# Designing an antibody against a chytrid EF-hand protein

The target is an EF-hand domain-containing protein from Chytridiomycetes, possibly one domain of a longer chain. The site spans helices and loops in its C-terminal half.

Target: MTIDKAKLLSSYAVFDSHPNGMLSLAEIDKALIHIAPDVAKDKPAIMRAYKASDKHGRQGAKKADGFISKDEFEGFVENLVKYDKIYKMFQGMDKDGDKRVNFTEFEAGRKKLGLTDGNARADFDEIDKNGGGFILFDEFCAYLTQF

Starting antibody Fv: VH: EVQLQQSGAELVKPGASVKLSCTASGFKRKGLSMHWVKQRPEQGLEWIGRIDPYNGDTKYDPKFQGKATITADTSSNTAYLQLSSLTSEDTAVYYCARFRPIFYWGQGTTLTVSS VL: DIVLTQSQKFMSTSVGDRVSVTCKASQNVEFLLAWYQQKPGQSPKALIYSAILRASGVPDRFTGSGSGTDFTLTISNVQSEDLAEYFCQQTDSDPFTFGGGTKLEIK

Predicted structure:
Amino acid sequence: MTIDKAKLLSSYAVFDSHPNGMLSLAEIDKALIHIAPDVAKDKPAIMRAYKASDKHGRQGAKKADGFISKDEFEGFVENLVKYDKIYKMFQGMDKDGDKRVNFTEFEAGRKKLGLTDGNARADFDEIDKNGGGFILFDEFCAYLTQF
Amino acid sequence: EVQLQQSGAELVKPGASVKLSCTASGFKRKGLSMHWVKQRPEQGLEWIGRIDPYNGDTKYDPKFQGKATITADTSSNTAYLQLSSLTSEDTAVYYCARFRPIFYWGQGTTLTVSS
Amino acid sequence: DIVLTQSQKFMSTSVGDRVSVTCKASQNVEFLLAWYQQKPGQSPKALIYSAILRASGVPDRFTGSGSGTDFTLTISNVQSEDLAEYFCQQTDSDPFTFGGGTKLEIK
């Protein structure tokens, strides 16, 4: 199911329900349940988009402050659309639903994404630094976005 | 820095053969295939084929079977494209590329086939 | 062979505009669609891989979208240096194939 980016962008007022120009993760979760319930269930994608888009700081140097400002909202929506698509791909590979991907699943998903060159075992082992035999969503995202 | 350095421009006569080269440097992963692409202004981009440099396996677009031969020398990180029985239809720019999962392109080699 | 159709061969726009280049595949290629930029006299440069992911060093004004058969490259806030030809490529099936290209003119 595909996210409607334009619908999300036009729905800012639903997100900022206490209209202070600052969105918490809780406000984002509540708004998405109403606006785009299929996306609302994809918590790892929401979390990654939230963290990638939180650019305001509490110190003189710009650091994240745990909120999405009004001027960061379009960037958040773009990241949400991107990471939700990646998460749905990850879920498709994760046949048993345990939120992690073993080597066999990784090799199959890698081919579907066009990542057929190189050595799948070497790529998997580089991502799976602790040798646990599984890849998590955030590790999968880091792998997919390095090119 | 990742680079693909291709051999220089060639001017050859119809009926001859030519061998173009492409040397890779700066790639962290070994064993990546090398691809070749033909570009003519009115016909656009055409994929010729690829080679796995460690086992020598090749794959070609059927249009280039018998015309193109792709080889590699892993000790020098170099791939080659040989084109045989040249005609004016072989006049083009030829690119090598590494796939990761998008092409990193060489600078291109201009081949002109003229009597 | 999978045919990629870029229905507009030429497009003209102005600095600061938003422009969309389309690519239609003759069969489902899922996300195995790339976009390249080729400036006059240069080799193609990677822009978008896996339909939606920006290659390293590509400005975030370049955005890829779509899956299956219908794909779009969007350039927001067009800059004068975006004068180029834009090609899509599928890597779902051998032989890899390219779209016919869209030449973008900047006024």
């Amino acid at each position: 199911m595909t996210i409607d980016k334009a619908k999300l962008l036009s729905s800012y007022a639903v997100f900022d329900s206490h209209p202070n120009g600052m969105l918490s993760l809780a406000e984002i979760d509540k708004a998405l349940i109403h606006i785009a319930p299929d996306v609302a269930k994809d918590k790892p994608a929401i979390m990654r988009a939230y963290k990638a888009s939180d650019k305001h700081g509490r110190q003189g140097a710009k650091k994240a402050d745990g909120f999405i400002s009004k001027d960061e909202f379009e960037g958040f929506v773009e990241n949400l659309v991107k990471y939700d698509k990646i998460y749905k791909m990850f879920q498709g590979m994760d046949k048993d639903g345990d939120k992690r991907v073993n080597f066999t699943e990784f090799e199959a998903g890698r081919k579907k994404l066009g990542l057929t060159d190189g050595n799948a075992r070497a790529d998997f082992d580089e991502i799976d630094k602790n040798g646990g035999g599984f890849i998590l969503f955030d590790e999968f995202c880091a792998y997919l976005t390095q090119f | 820095e990742v680079q693909l350095q291709q051999s220089g421009a060639e001017l050859v006569k119809p009926g001859a053969s030519v061998k173009l080269s492409c040397t890779a440097s700066g790639f962290k992963r070994k064993g990546l295939s090398m691809h070749w692409v033909k570009q003519r202004p009115e016909q656009g981009l055409e994929w010729i084929g690829r080679i796995d440099p460690y086992n020598g396996d090749t794959k070609y677009d059927p249009k280039f079977q018998g015309k193109a031969t792709i080889t590699a020398d892993t000790s020098s990180n170099t791939a080659y494209l040989q084109l045989s029985s040249l005609t004016s239809e072989d006049t083009a720019v030829y690119y090598c590329a590494r796939f990761r999962p998008i092409f990193y392109w060489g600078q291109g080699t201009t081949l002109t086939v003229s009597s | 062979d999978i045919v990629l159709t870029q229905s507009q061969k030429f497009m003209s726009t102005s600095v600061g505009d938003r422009v969309s280049v389309t690519c239609k595949a003759s069969q489902n290629v899922e996300f195995l669609l790339a976009w390249y930029q080729q400036k006059p006299g240069q080799s193609p440069k990677a822009l978008i891989y896996s339909a939606i992911l920006r290659a390293s060093g590509v400005p975030d004004r370049f955005t890829g979208s779509g899956s299956g058969t219908d794909f779009t490259l969007t350039i927001s806030n067009v800059q004068s240096e975006d004068l180029a030809e834009y090609f899509c490529q599928q890597t779902d099936s051998d032989p890899f194939t390219f779209g016919g290209g869209t030449k973008l003119e900047i006024k």

All structures and binding effects here are computed predictions, not experimental findings.

Binder residues are labelled heavy-chain or light-chain and numbered sequentially along each chain, rather than by an antibody scheme; unlabelled residues are the target's. Each design modifies the incumbent, the best so far, and its substitutions carry forward only if it replaces that incumbent.

## Design 1

How does predicted binding shift, if at all, with heavy-chain p.Phe99Leu?

Result: It hardly shifts. Leucine rests against Asp117 as phenylalanine does, so this CDR-H3 contact apparently needs no aromatic ring. The starting design remains the incumbent.

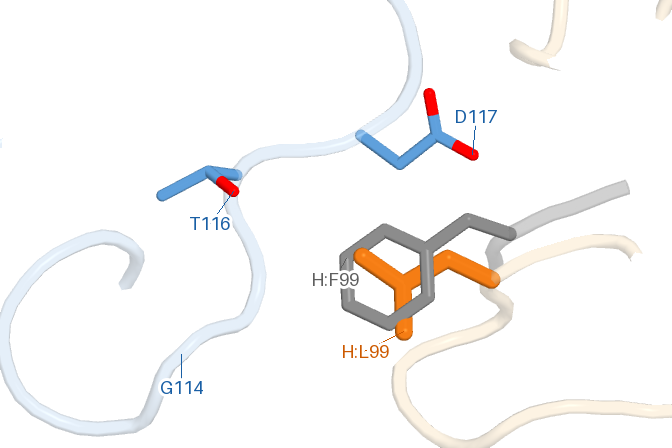
Heavy-chain p.Phe99Leu with Gly114, Thr116 and Asp117; close-ups show old side chains gray, new ones orange and target residues blue. Only one of the repeated predictions is pictured each time, with dashes for its possible hydrogen bonds; some don't hold up in repeat predictions, and the text doesn't count them.

## Design 2

Does light-chain p.Glu30Asp/p.Thr91Ser/p.Asp92Tyr help or hurt predicted binding?

Result: Neither. Light-chain position 30 loses a faint touch on Lys112, position 92 gains one on Lys111, and position 91 still lacks a steady partner. These CDR-L1 and CDR-L3 positions seem peripheral.

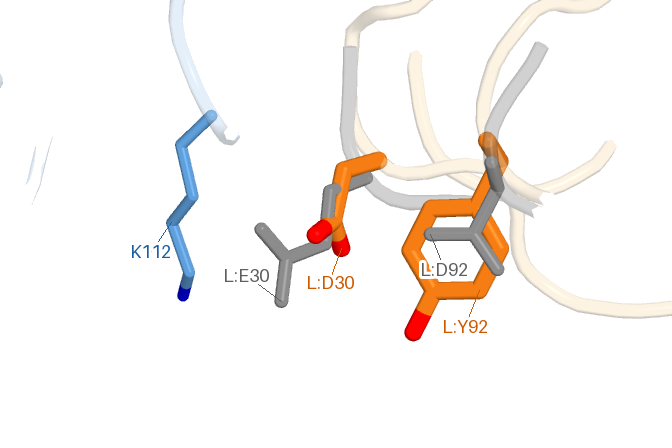
Light-chain p.Glu30Asp/p.Asp92Tyr with Lys112.

## Design 3

How does light-chain p.Ser56Met alter the modelled interaction?

Result: It is essentially unaltered. In CDR-L2, methionine gives up serine's side-chain hydrogen bond to Phe147 but leans on Gln146. The backbone-to-backbone bond with Phe147 survives, which may explain the tolerance.

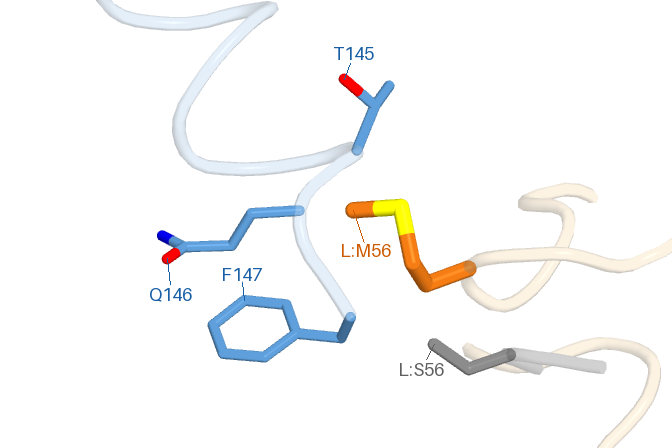
Light-chain p.Ser56Met with Thr145, Gln146 and Phe147.

## Design 4

Which way, if any, does light-chain p.Ile52Glu move predicted binding?

Result: Downward. This CDR-L2 isoleucine lies against Lys85, whereas glutamate finds no stable contact and the pose shifts. Lysine has a hydrocarbon stem as well as a charge, and this position probably uses the stem.

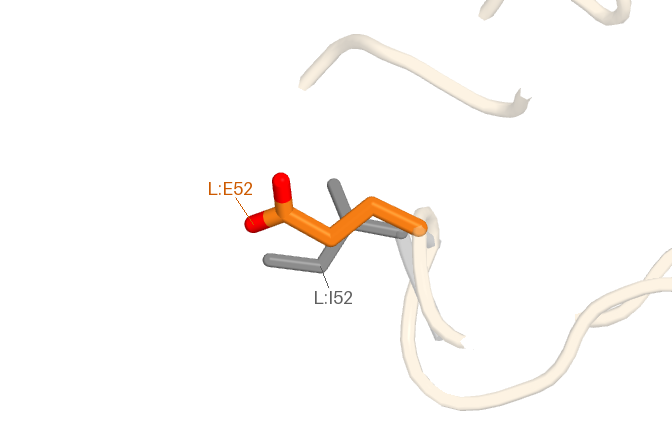
Light-chain p.Ile52Glu, with the old binder laid onto the new pose and no target residue near enough to draw.

## Design 5

Is heavy-chain p.Phe99Arg predicted to help or hurt?

Result: Neither. The CDR-H3 side chain moves from Asp117 to Gly114, forming no salt bridge with the aspartate. With leucine also tolerated, the position appears undemanding.

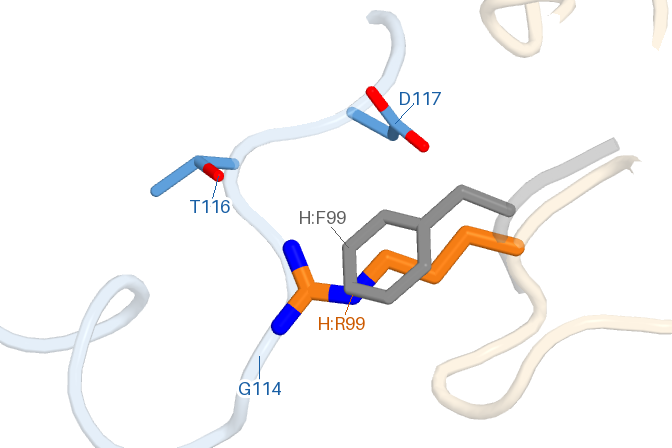
Heavy-chain p.Phe99Arg with Gly114, Thr116 and Asp117.

## Design 6

What does light-chain p.Ser50Phe do to the computed interaction?

Result: It enhances it, and this design becomes the incumbent. The CDR-L2 serine hydrogen-bonds to the Leu113 backbone; phenylalanine instead nestles among Met89, Leu113 and Leu144. Covering this hydrophobic patch seems worth more than the lost bond.

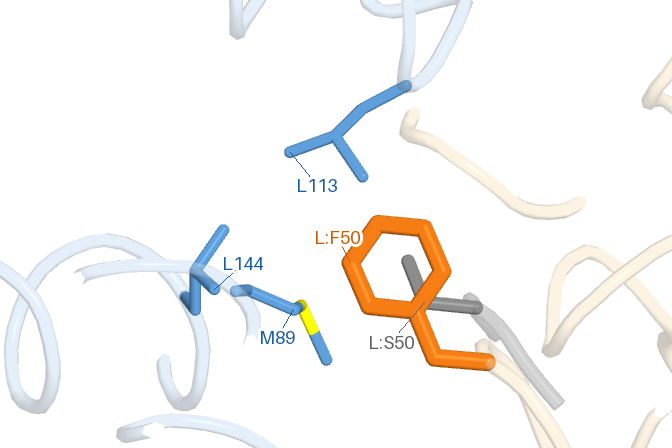
Light-chain p.Ser50Phe with Met89, Leu113 and Leu144.

## Design 7

How does predicted binding respond to light-chain p.Phe50Asn?

Result: It falls, so phenylalanine stays. Asparagine restores the hydrogen bond to the Leu113 backbone but gives up the ring's hydrophobic contacts. Like serine, it is probably too small and polar for the patch.

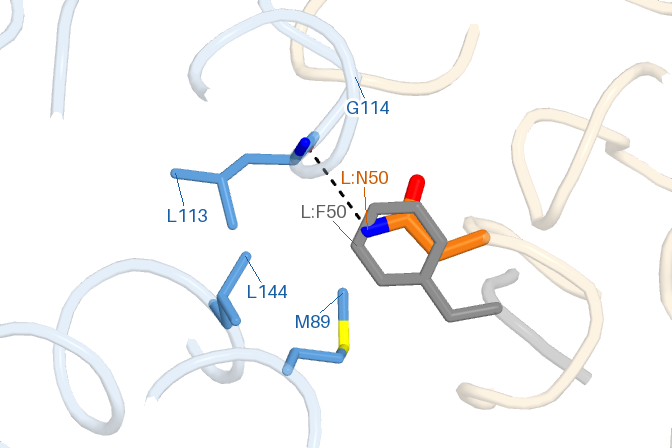
Light-chain p.Phe50Asn with Met89, Leu113, Gly114 and Leu144.

## Design 8

Does heavy-chain p.Tyr104Trp with light-chain p.Ile52Leu/p.Ser56Gly help or hurt predicted binding?

Result: Neither. The CDR-H3 tryptophan meets Phe147, which tyrosine only grazes. Leucine preserves the Lys85 contact, while glycine loses serine's side-chain bond but keeps the backbone bond to Phe147. Small gains and losses may cancel.

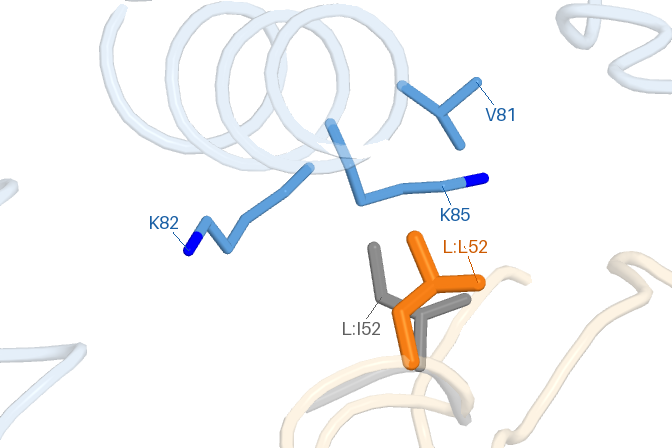
Light-chain p.Ile52Leu with Val81, Lys82 and Lys85.

## Design 9

How does light-chain p.Tyr49Phe/p.Arg54Ile/p.Ser56Gly alter the predicted interaction?

Result: It is diminished. Without its hydroxyl, the framework residue at light-chain position 49 still touches Leu144 and Phe147 but cannot hydrogen-bond to their backbones. Isoleucine, like arginine, merely brushes Phe147, and glycine retains its backbone bond. The hydroxyl is a plausible cause, though not isolated here.

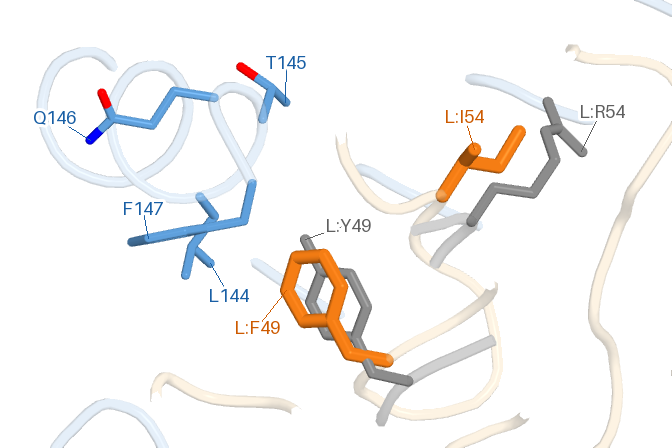
Light-chain p.Tyr49Phe/p.Arg54Ile with Leu144, Thr145, Gln146 and Phe147.

## Design 10

Does predicted binding shift with heavy-chain p.Pro101Ile?

Result: It shifts upward, giving a new incumbent. The CDR-H3 proline contacts Phe147; isoleucine reaches Leu115 as well. Its branched side chain probably fills the space between these hydrophobic residues better. Elsewhere, heavy-chain Asp52 gains a hydrogen bond to the Gly118 backbone.

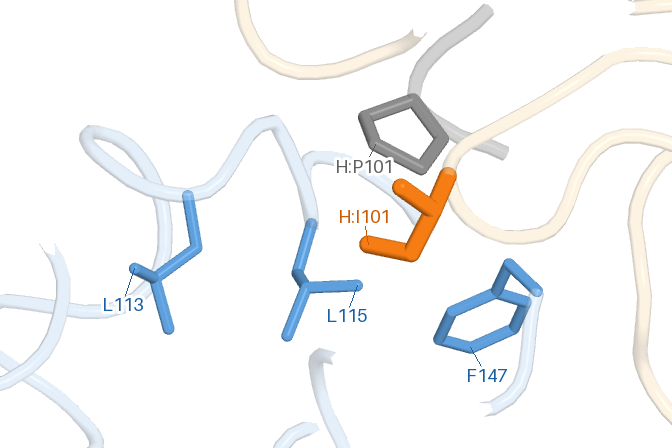
Heavy-chain p.Pro101Ile with Leu113, Leu115 and Phe147.

## Design 11

Is light-chain p.Tyr49Met expected to help or hurt binding?

Result: It is expected to hurt, so tyrosine stays. Methionine keeps contact with Leu144 and Phe147 but loses the hydrogen bond to the Leu144 backbone. Together with Design 9, this suggests that hydrophobic bulk alone is insufficient here.

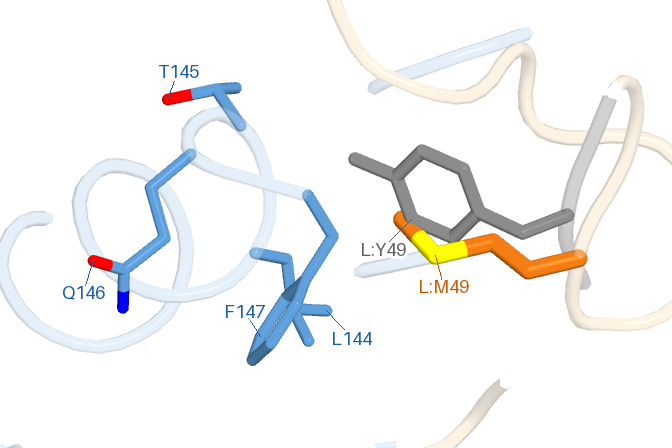
Light-chain p.Tyr49Met with Leu144, Thr145, Gln146 and Phe147.

## Design 12

How does heavy-chain p.Gly31Asp with light-chain p.Ile52Phe/p.Thr91Gln change the modelled interaction?

Result: It is enhanced, and all three substitutions enter the incumbent. Where isoleucine meets Val81 and Lys85, phenylalanine spreads across Lys82, Lys85, Ile86 and Met89. The CDR-H1 aspartate only skims Gly118, Asn119 and Ala122, and the CDR-L3 glutamine skims Gly114. Heavy-chain Arg50 also gains a salt bridge with Asp117. The ring's broader coverage is an attractive explanation, but no design tests it alone.

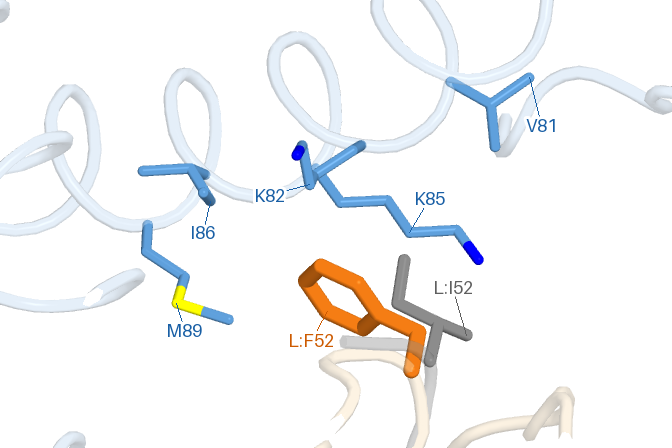
Light-chain p.Ile52Phe with Val81, Lys82, Lys85, Ile86 and Met89.

## Design 13

How does predicted binding shift, if at all, with light-chain p.Leu32Tyr?

Result: It shifts downward, so leucine stays. This CDR-L1 leucine fits against Lys112, Leu113 and Gly114. Tyrosine keeps only Lys112, adding a hydrogen bond to its backbone. The larger ring may fit poorly where the helix ends.

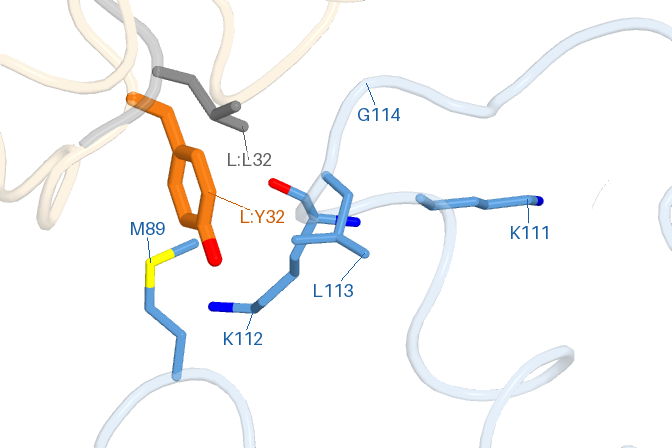
Light-chain p.Leu32Tyr with Met89 and Lys111 through Gly114.

## Design 14

Does light-chain p.Leu53Met help or hurt in the prediction?

Result: Neither. The CDR-L2 side chain keeps Lys82 and trades Leu144 for Thr145, apparently an even exchange between similarly sized hydrophobic residues.

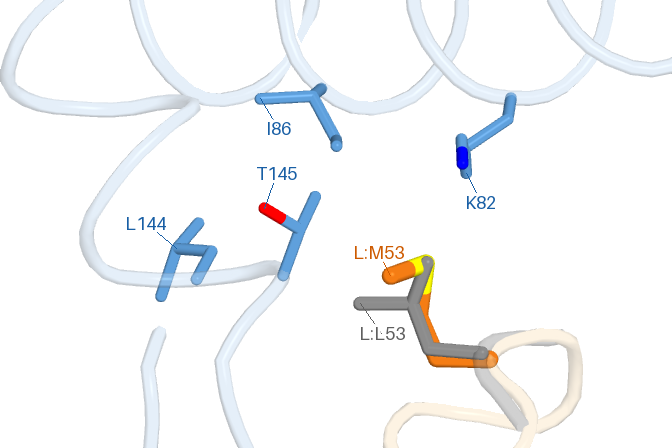
Light-chain p.Leu53Met with Lys82, Ile86, Leu144 and Thr145.

## Design 15

What happens to the computed interaction with heavy-chain p.Arg29Ser/p.Arg100Gln and light-chain p.Tyr49Phe?

Result: It is diminished. Both arginines, in CDR-H1 and CDR-H3, form salt bridges with Asp123 and Glu126. Serine loses contact, while neutral glutamine hydrogen-bonds to Glu126 and Tyr143 and still touches Phe147. Phenylalanine again forfeits tyrosine's hydrogen bonds. Lost charge pairing may matter, but its effect cannot be separated from the missing hydroxyl's.

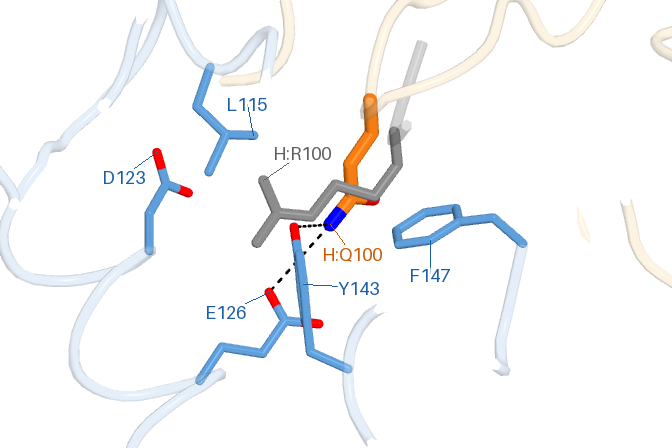
Heavy-chain p.Arg100Gln with Leu115, Asp123, Glu126, Tyr143 and Phe147.

## Design 16

Does light-chain p.Phe31Asn move predicted binding up or down?

Result: It barely moves. The CDR-L1 ring lies against Lys85 and Met89, whereas asparagine only grazes Met89. The contacts do not explain why this costs so little.

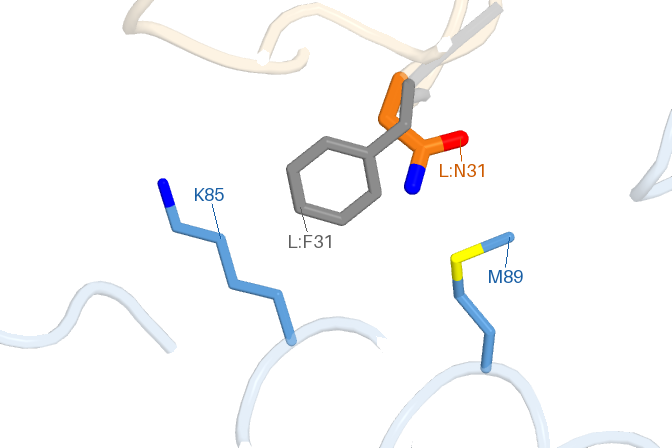
Light-chain p.Phe31Asn with Lys85 and Met89.

## Design 17

Does heavy-chain p.Ile102Val help or hurt modelled binding?

Result: Neither. The shorter valine loses isoleucine's contact with Phe147, suggesting that this CDR-H3 contact contributes little.

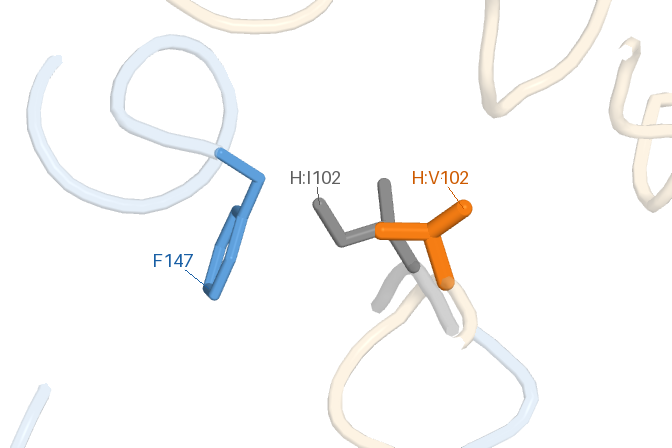
Heavy-chain p.Ile102Val with Phe147.

## What this target wants

Design 12 is the best overall, with a confidently modelled interface and predicted binding far better than the start's. It carries heavy-chain p.Gly31Asp/p.Pro101Ile and light-chain p.Ser50Phe/p.Ile52Phe/p.Thr91Gln.

Final sequence: VH: EVQLQQSGAELVKPGASVKLSCTASGFKRKDLSMHWVKQRPEQGLEWIGRIDPYNGDTKYDPKFQGKATITADTSSNTAYLQLSSLTSEDTAVYYCARFRIIFYWGQGTTLTVSS VL: DIVLTQSQKFMSTSVGDRVSVTCKASQNVEFLLAWYQQKPGQSPKALIYFAFLRASGVPDRFTGSGSGTDFTLTISNVQSEDLAEYFCQQQDSDPFTFGGGTKLEIK

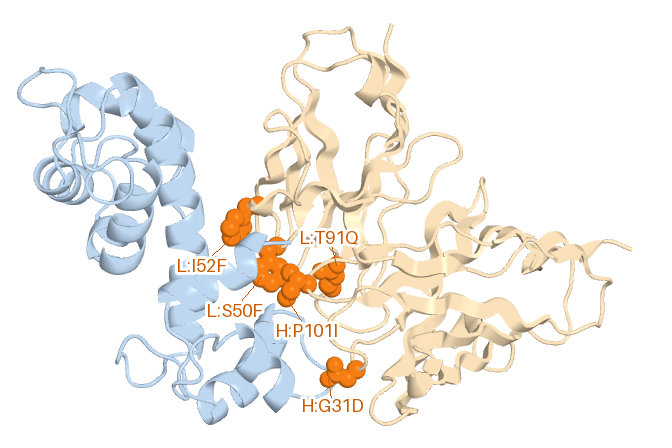
The final complex, with the target pale blue, the binder pale orange and side chains that differ from the start as orange spheres.

The predictions favor hydrophobic side chains that fit the target's nonpolar patches. The clearest cases are light-chain Phe50 against Met89, Leu113 and Leu144, and heavy-chain Ile101 against Leu115 and Phe147. Light-chain Leu32 suits the Lys112–Gly114 stretch, and light-chain Phe52 suits the Lys82–Met89 helix face, although it is tested only in combination.

They also favor light-chain Tyr49, whose hydroxyl bonds to the target's C-terminal backbone, and, less certainly, heavy-chain Arg29 and Arg100 opposite Asp123 and Glu126. Heavy-chain positions 99 and 102 and light-chain positions 31, 53 and 56 tolerate the substitutions tried.

On the light chain, the predictions argue against small polar residues at 50, glutamate at 52, tyrosine at 32 and losing the hydroxyl at 49.